# Tuning a nanobody against a bacterial DUF6883 protein

The most distinctive residue of this site is a histidine, set on a helix between two lysines, with arginines and tyrosines nearby. It belongs to the target, a bacterial DUF6883 domain-containing protein, of which the sequence here may be a single domain.

Target: MILPRSAEAVIDLTKLCDYCLNSEHPRGKHKARVFESSIGMTADHAEELSALILDGIRLGECYAGVEDMYGIRYFVDFTLHFREAAAEIRTAWIVRKSEGFPRLTTCYLK

Starting nanobody (VHH): QVQLVESGGGLVQSGDSLRLSCTASGRTFSINVMGWYRQAPGKRRELVADITNGGSIDYADSVKGRFTISRDNTKDTVYLQMNSLKPEDTAVYYCNAGTFETERDYWGKGTQVTVSS

Computed backbone of the complex, before any changes:
């Protein structure tokens, strides 16, 4: 399936630069180390990663996750290309009941 | 759920080597990080080493150059090779596994390592 309303997806850049790509974040540091070691991507590339994710989810395979009190969760996996490297990325999304559009919750290289 | 089983602890003399292993079972495809923590009596649990599924490694400063972590994804097993052991390395060593999907940690029951002078 395709992520519902993927053209309206929202990414908070601080989720990328302060968490997913932040080698100093208590929980995000492991995700950041994999981004850097696999494809050379660091926090300095947060805007570029955001653009790559927004493009990739348009055609990527979407998997429905669980529904909880906040909304419906989805995963979208696709091949992320950066410079001379490529890796499989998982992006996680929530569609909140009050919003209706996907909001990025996390991402990491598989 | 993920379950972790440690092995390889014991009593050794200063300067000796030990190899710890930890095998994961259950939903192991979701494990992104495996590693080792240790806790000596009266002290806080501290990171010894961890390794991601992508091969990125972190060591505590106190063990750099003496300990080596490695991971066999086909056996869902992480190893800690401990060389040049010191009495200060005496602790219970706990296996740890973390998942990115749920951001949840799993812990083994621990294995005792005792280094006599």
């Amino acid at each position: 399936m395709i992520l519902p309303r993927s053209a309206e997806a929202v990414i908070d850049l601080t989720k990328l630069c302060d968490y997913c790509l932040n080698s100093e974040h208590p929980r995000g540091k492991h995700k950041a180390r994999v981004f850097e070691s696999s494809i050379g991507m660091t926090a300095d590339h947060a805007e570029e990663l955001s653009a790559l994710i927004l493009d990739g989810i348009r055609l990527g395979e979407c998997y429905a996750g669980v529904e909880d009190m906040y909304g419906i969760r989805y995963f979208v996996d696709f091949t992320l290309h950066f410079r001379e490297a490529a890796a499989e990325i998982r992006t996680a999304w929530i569609v909140r009941k009050s919003e209706g559009f996907p909001r990025l919750t996390t991402c990491y290289l598989k | 759920q993920v379950q972790l089983v440690e092995s390889g602890g014991g009593l050794v003399q200063s300067g000796d080597s030990l190899r710890l292993s930890c095998t994961a079972s259950g939903r192991t495809f979701s494990i992104n990080v495996m590693g080792w923590y240790r806790q000596a009596p009266g002290k806080r649990r501290e990171l010894v080493a961890d390794i991601t599924n992508g091969g990125s490694i972190d060591y505590a400063d106190s063990v750099k150059g003496r300990f080596t972590i490695s991971r066999d994804n086909t056996k869902d097993t992480v190893y800690l090779q401990m060389n040049s052991l010191k009495p200060e390395d005496t602790a219970v060593y706990y296996c740890n596994a973390g998942t990115f999907e749920t951001e949840r940690d799993y812990w083994g029951k621990g294995t005792q390592v005792t280094v006599s002078s």

All structures and binding effects here are computed, and none is measured. Numbering is sequential along each chain and follows no antibody scheme.

In the starting model, the binder's CDR1 loop rests Val33 against target His30, while CDR2 meets target Arg33 with Asp50, Ser56 and Asp58. From CDR3, Phe100 lies against target His30, Lys31 and Tyr108, Glu101 touches target Phe75, and Glu103 reaches target Tyr19 and Lys31. Each round makes substitutions in the best binder so far, the incumbent.

## Round 1: Asp58 to Lys

Asp58, in CDR2, forms a salt bridge with target Arg33. With lysine in its place, the target is predicted to be engaged less well than by the starting design, which stays.

The variant has no reliable pose. The likely trouble is that an attraction to the arginine becomes a repulsion.

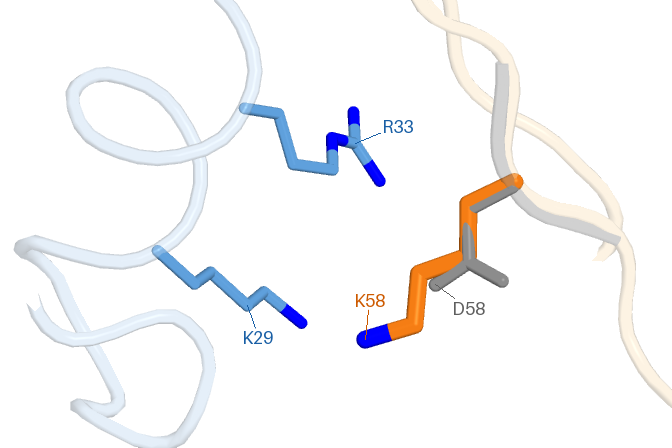
Asp58 to Lys, overlaid on the earlier pose near target Lys29 and Arg33, with the old side chain gray, the new one orange and target residues blue. Dashes in these pictures mark polar contacts in a single prediction; the description keeps to bonds found in a majority of the models.

## Round 2: Gly98 to Phe

Gly98, in CDR3, makes no lasting contact with the target. With phenylalanine there, the binder plausibly binds better, going by the prediction, and becomes the incumbent.

Phe98 lies against target Arg27, whose flat, charged guanidinium group is a natural partner for an aromatic ring. That contact apparently outweighs the loss of binder Asp50's salt bridge to target Arg33.

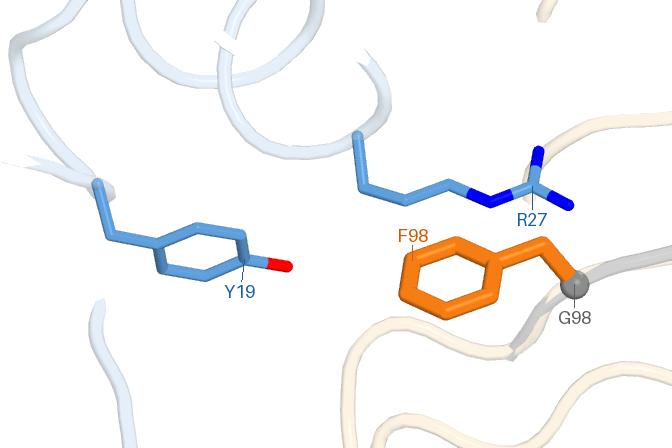
Gly98 to Phe beside target Tyr19 and Arg27, with the old binder overlaid on the new pose.

## Round 3: Asp50 to Ala and Glu103 to Asp

Asp50 now pairs with target Lys29 and hydrogen-bonds to His30. Glu103 hydrogen-bonds to target Tyr19 and Thr106 and forms a salt bridge with Lys31. Honestly, the double mutant looks like a step backward in the model, and it is dropped.

Ala50 has no stable contact, and the shorter Asp103 keeps Tyr19 and Lys31 but misses Thr106. Either loss could be responsible.

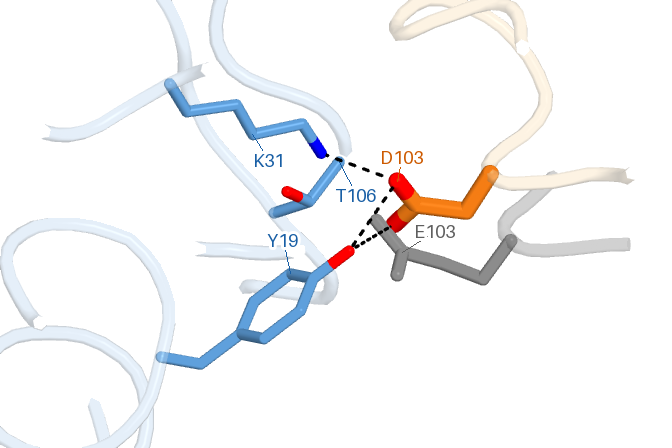
Glu103 to Asp with target Tyr19, Lys31 and Thr106.

## Round 4: Asp105 to Gln

Asp105, in CDR3, makes a salt bridge with target Arg27. With glutamine in place, predicted engagement is better than the incumbent's, so the substitution is kept.

Gln105 rests against Arg27 without the charge pairing. Meanwhile binder Glu103 settles against target Thr106, and binder Phe100 slips off target His30. Perhaps an exposed salt bridge is worth little here, and the neutral amide lets the loop sit more comfortably.

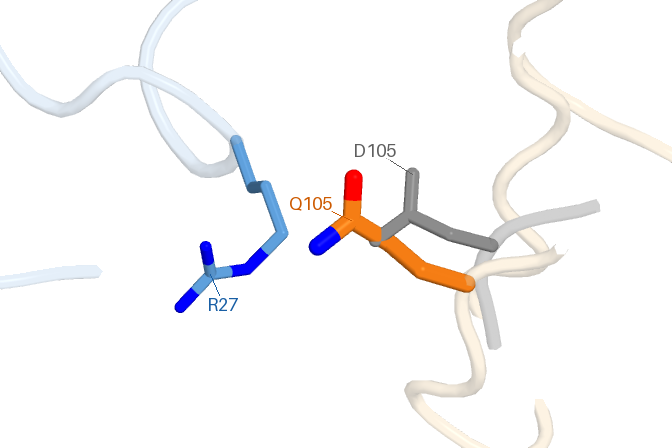
Asp105 to Gln next to target Arg27.

## Round 5: Val33 to Asn and Phe98 to Ser

Val33 touches target His30, and Phe98 covers target Arg27. With both replaced, the binder is expected to bind far worse, and the incumbent stays.

No trustworthy pose emerges. Two nonpolar contact residues become polar at once, which probably removes useful packing, but their shares of the damage cannot be separated.

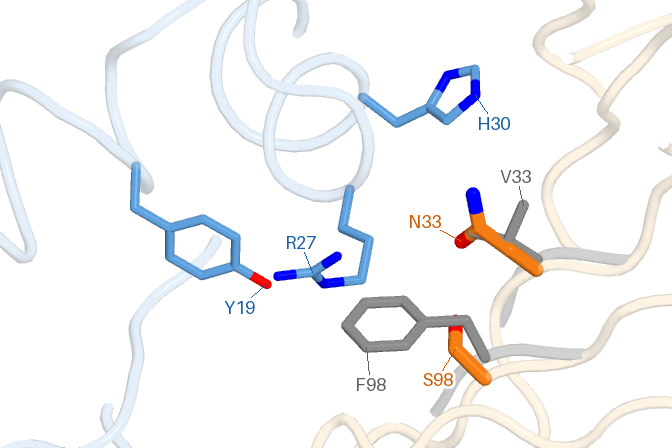
Val33 to Asn and Phe98 to Ser, overlaid on the earlier pose with target Tyr19, Arg27 and His30.

## Round 6: Asp58 to Glu

In the incumbent, Asp58 leans on target Lys29 and forms salt bridges with both Lys29 and Arg33. The glutamate mutant looks like a step back in predicted binding and is set aside.

Glu58 keeps all those interactions, although binder Asp50 stops packing against target His30. The extra methylene may nudge its neighbors, but the contacts offer no clear explanation.

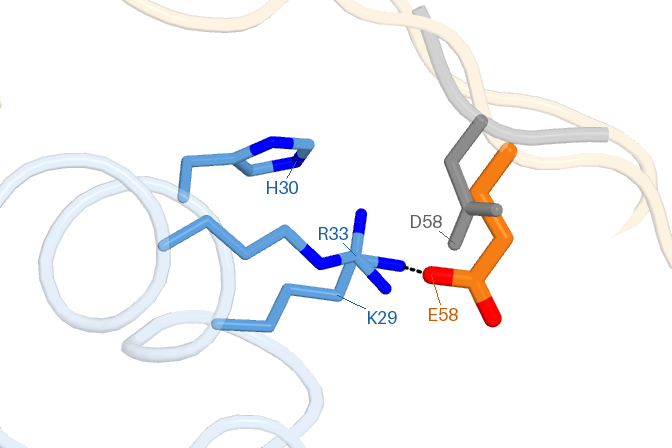
Asp58 to Glu with target Lys29, His30 and Arg33.

## Round 7: Thr52 to His

Thr52, in CDR2, sits against target His30. With histidine in place, the target is engaged better in the model, and this variant takes over.

His52 touches the same residue. An imidazole ring presumably offers His30 a broader face than threonine can, improving an existing contact without adding a partner.

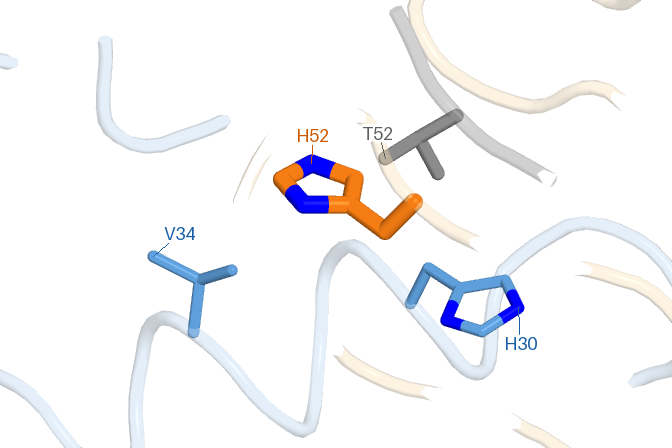
Thr52 to His beside target His30 and Val34.

## Round 8: Ser56 to Met and Phe100 to Asp

Ser56 only grazes target His30 and Arg33, whereas Phe100 currently nestles against target His30, Lys31 and Tyr108. With this pair of substitutions, computed binding is far worse, and neither is carried forward.

The variant cannot be placed with confidence. Losing the aromatic ring is the obvious suspect, even with an acid offered to a basic surface, though Met56 may contribute.

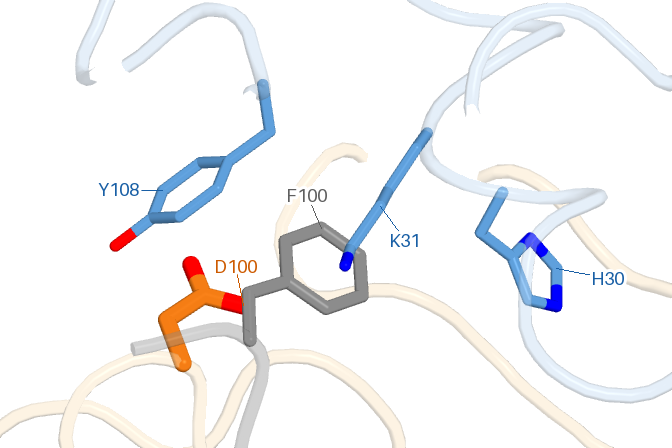
Phe100 to Asp, overlaid on the earlier pose with target His30, Lys31 and Tyr108.

## Round 9: Phe98 to Ile

Phe98's partner is still target Arg27. Frankly, the isoleucine mutant looks like a large step backward in the prediction, so phenylalanine stays.

There is no dependable pose to inspect. Isoleucine is hydrophobic but branched, which suggests that Arg27 favors a flat ring and that greasiness alone is insufficient.

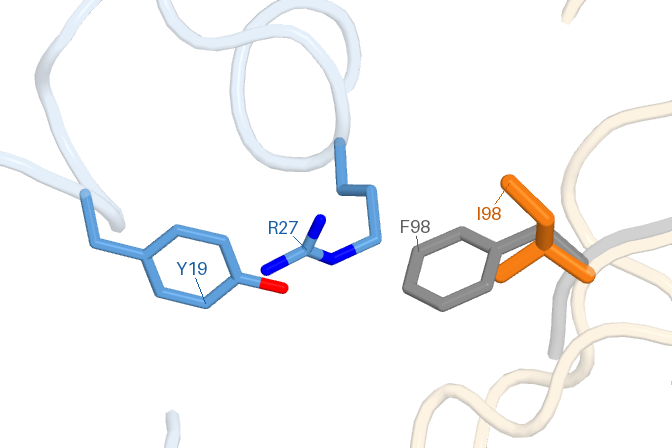
Phe98 to Ile, overlaid on the earlier pose with target Tyr19 and Arg27.

## Round 10: Gln105 to Tyr

Gln105 also flanks target Arg27. With tyrosine in place, modelled engagement is far worse than the incumbent's, and the substitution is discarded.

Tyr105 still touches Arg27, and binder Glu103 even gains a salt bridge to that arginine, so the contacts don't explain the drop. Crowding from a second ring near Arg27 is one guess.

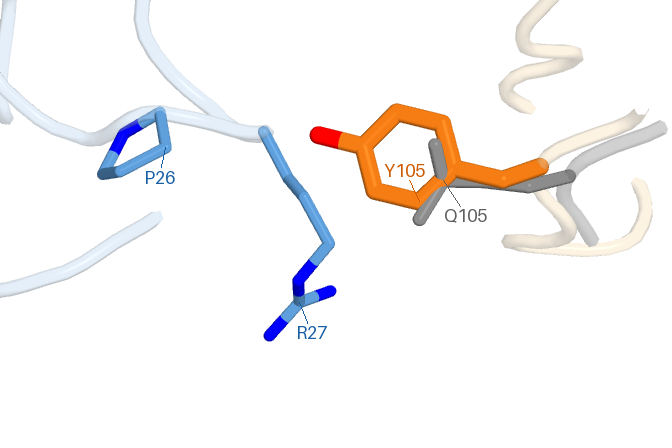
Gln105 to Tyr with target Pro26 and Arg27.

## Round 11: Ser56 to Arg

Ser56, in CDR2, just brushes target His30 and Arg33. With arginine there, the binder is predicted to bind far worse, and serine is retained.

Arg56 stretches along target Arg33 and Ser37, while binder Asp50 loses its packing against target His30. The added contact probably cannot pay for putting a bulky positive side chain beside another arginine.

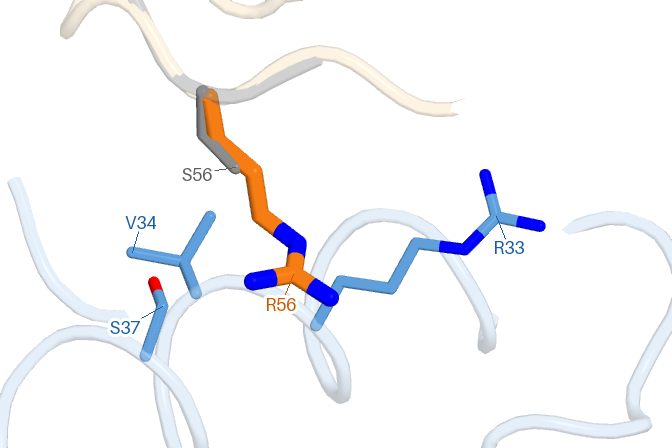
Ser56 to Arg near target Arg33, Val34 and Ser37, with the old binder overlaid on the new pose.

## Round 12: His52 to Tyr and Glu103 to Asn

His52 rests on target His30. Glu103 hydrogen-bonds to target Tyr19, lies against Tyr19 and Thr106, and pairs with Lys31. This mutant looks like a major setback in the model, leaving the incumbent unchanged.

Tyr52 keeps His30 and adds target Val34, but Asn103 retains only the hydrogen bond to Tyr19. Lost charge and reach at 103 are a plausible cause, although the tyrosine cannot be cleared.

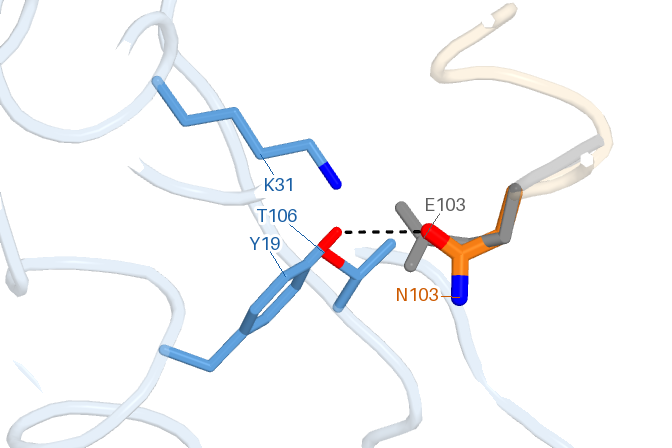
Glu103 to Asn with target Tyr19, Lys31 and Thr106.

## Round 13: Phe98 to Gly

This returns Phe98, the ring on target Arg27, to its starting identity. With glycine back, the target is predicted to be engaged far less well, and the reversion is rejected.

Gly98 makes no persistent contact, and binder Asp50 no longer packs against target His30. Besides removing the ring, glycine may leave CDR3 floppier.

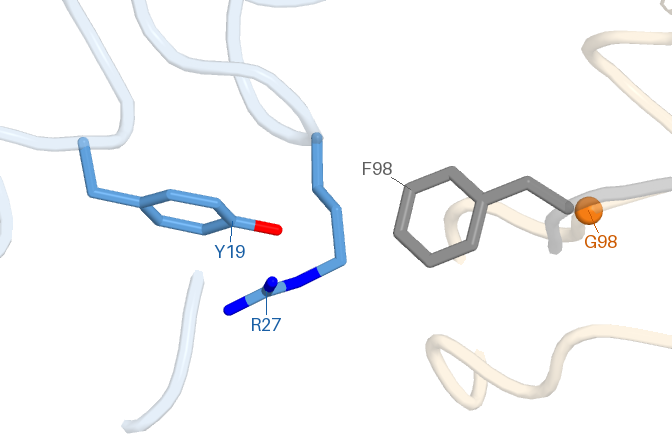
Phe98 to Gly beside target Tyr19 and Arg27.

## Round 14: Asp58 to Glu and Phe100 to Trp

Asp58 both touches and forms salt bridges with target Lys29 and Arg33, while Phe100 contacts target His30, Lys31 and Tyr108. With the two substitutions, the modelled binder plausibly binds better, and both go forward.

Glu58 keeps the salt bridges but loses packing against Arg33, as does binder Asp50 against His30. Trp100 has the same partners as phenylalanine. Since Glu58 alone fares worse in round 6, the larger indole is the likelier source of the gain. That comparison uses an earlier incumbent, however, and tryptophan is not introduced alone.

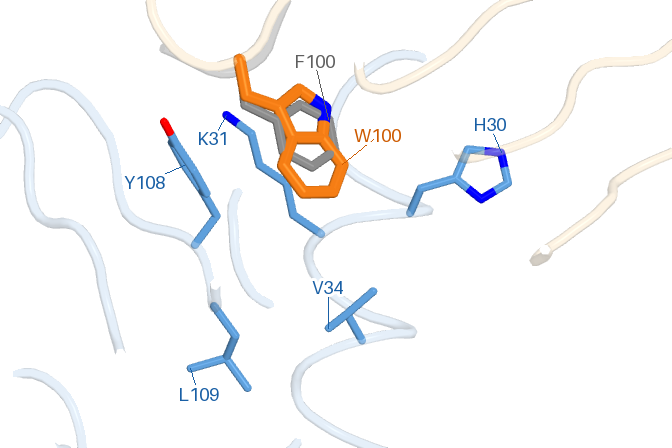
Phe100 to Trp among target His30, Lys31, Val34, Tyr108 and Leu109.

## Round 15: Glu101 to Met

Glu101, in CDR3, lies against target Phe75 and forms a salt bridge with Arg90. Honestly, the methionine mutant looks like a wash in the prediction, so glutamate stays.

Met101 keeps Phe75, gives up the salt bridge and gains a backbone hydrogen bond to target Tyr108. Either these changes cancel or the charge pair contributes little.

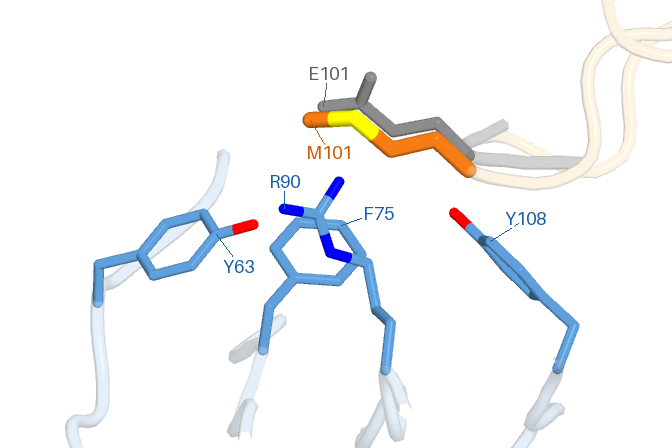
Glu101 to Met with target Tyr63, Phe75, Arg90 and Tyr108.

## Round 16: Phe98 to Tyr

This adds a hydroxyl to the ring lying on target Arg27. With tyrosine in place, computed engagement is worse than the incumbent's, and Phe98 remains.

Tyr98 keeps Arg27 and hydrogen-bonds to target Tyr19, but binder Glu103 loses its packing against that tyrosine. The new bond seems to come at a neighbor's expense.

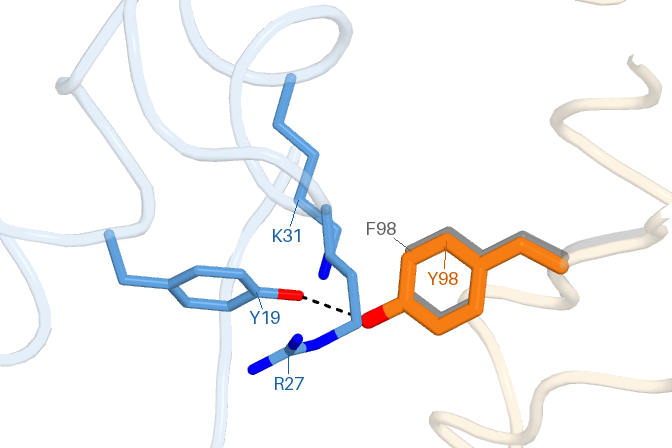
Phe98 to Tyr with target Tyr19, Arg27 and Lys31.

## Round 17: Trp100 to Glu

Trp100 spans target His30, Lys31 and Tyr108. With glutamate there, the binder is expected to bind far worse, and the variant is dropped.

The pose shifts. Glu100 pairs with Lys31 and hydrogen-bonds to target Tyr19 and Thr106, largely taking over the role of binder Glu103, which turns to target Lys15. Binder Ser56 comes to rest on His30. The new acid apparently displaces an existing one while leaving the ring's job undone.

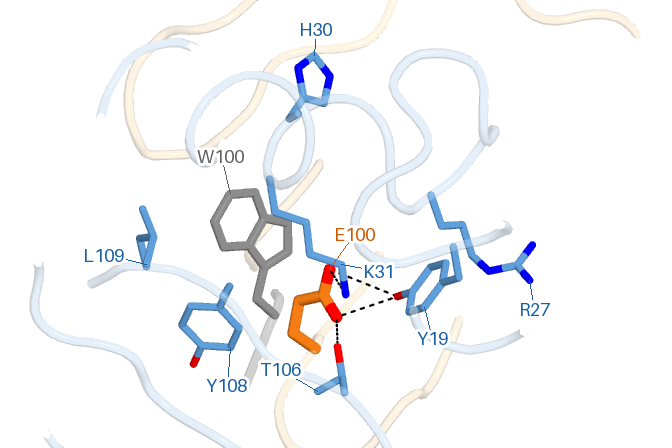
Trp100 to Glu among target residues including Tyr19, His30, Lys31, Thr106 and Tyr108.

## Round 18: Trp100 to Tyr

The indole against target His30, Lys31 and Tyr108 now becomes a phenol. The mutant looks about even with the incumbent in predicted binding, and tryptophan is retained.

Tyr100 holds Lys31 and Tyr108 but releases His30, against which binder Asp50 packs again. An aromatic face seems to matter more here than the exact ring.

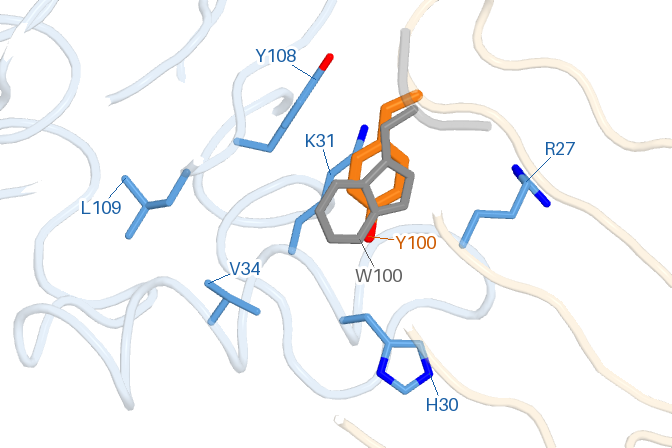
Trp100 to Tyr among target residues including His30, Lys31 and Tyr108.

## Round 19: Glu103 to Asp

Glu103 packs against target Tyr19 and Thr106, with a hydrogen bond to Tyr19 and a salt bridge to Lys31. With aspartate in place, the target is engaged less well in the model, and the incumbent stands.

Asp103 keeps both polar interactions but loses the packing. Because the charge is unchanged, glutamate's extra length is probably what counts.

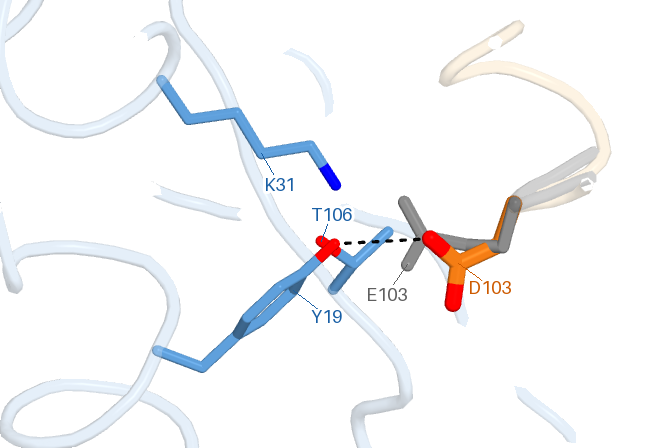
Glu103 to Asp beside target Tyr19, Lys31 and Thr106.

## The resulting design and what the target wants

The best design is the one from round 14, carrying Thr52 to His, Asp58 to Glu, Gly98 to Phe, Phe100 to Trp and Asp105 to Gln. Its interface is confidently modelled, and it is predicted to bind far better than the start.

Final sequence: QVQLVESGGGLVQSGDSLRLSCTASGRTFSINVMGWYRQAPGKRRELVADIHNGGSIEYADSVKGRFTISRDNTKDTVYLQMNSLKPEDTAVYYCNAFTWETERQYWGKGTQVTVSS

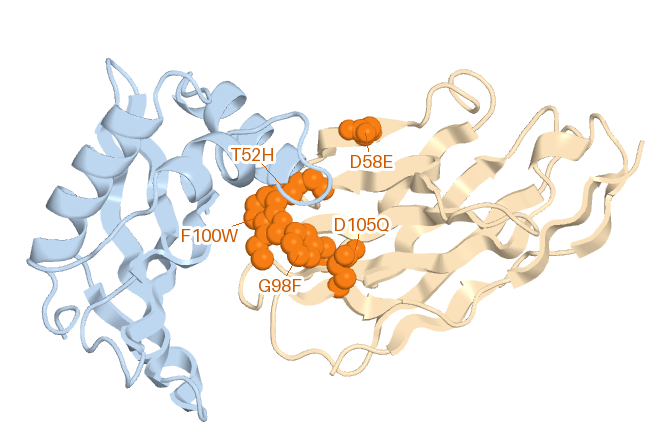
The whole final complex, with the target pale blue, the binder pale orange and side chains that differ from the start as orange spheres.

The predictions favor two aromatic anchors in CDR3. Binder position 98 does best with phenylalanine against target Arg27, with tyrosine worse and isoleucine or glycine far worse. Position 100 suits tryptophan or tyrosine against target Lys31 and Tyr108. Beside them, the models prefer glutamate at 103, long enough to pack against target Tyr19 and Thr106 while pairing with Lys31, and glutamine at 105. Position 101 accepts glutamate or methionine.

In the other loops, the favored design surrounds target His30 with Val33, Asp50, His52 and a small Ser56. It also keeps acids at 50 and 58 facing target Lys29 and Arg33, although glutamate at 58 shows no benefit by itself.

The predictions argue against positive charge at 56 or 58, tyrosine at 105, and an acid in place of the ring at 100. Basic as this site is, they favor acids only at particular positions, with flat rings to cover its Arg27 and His30.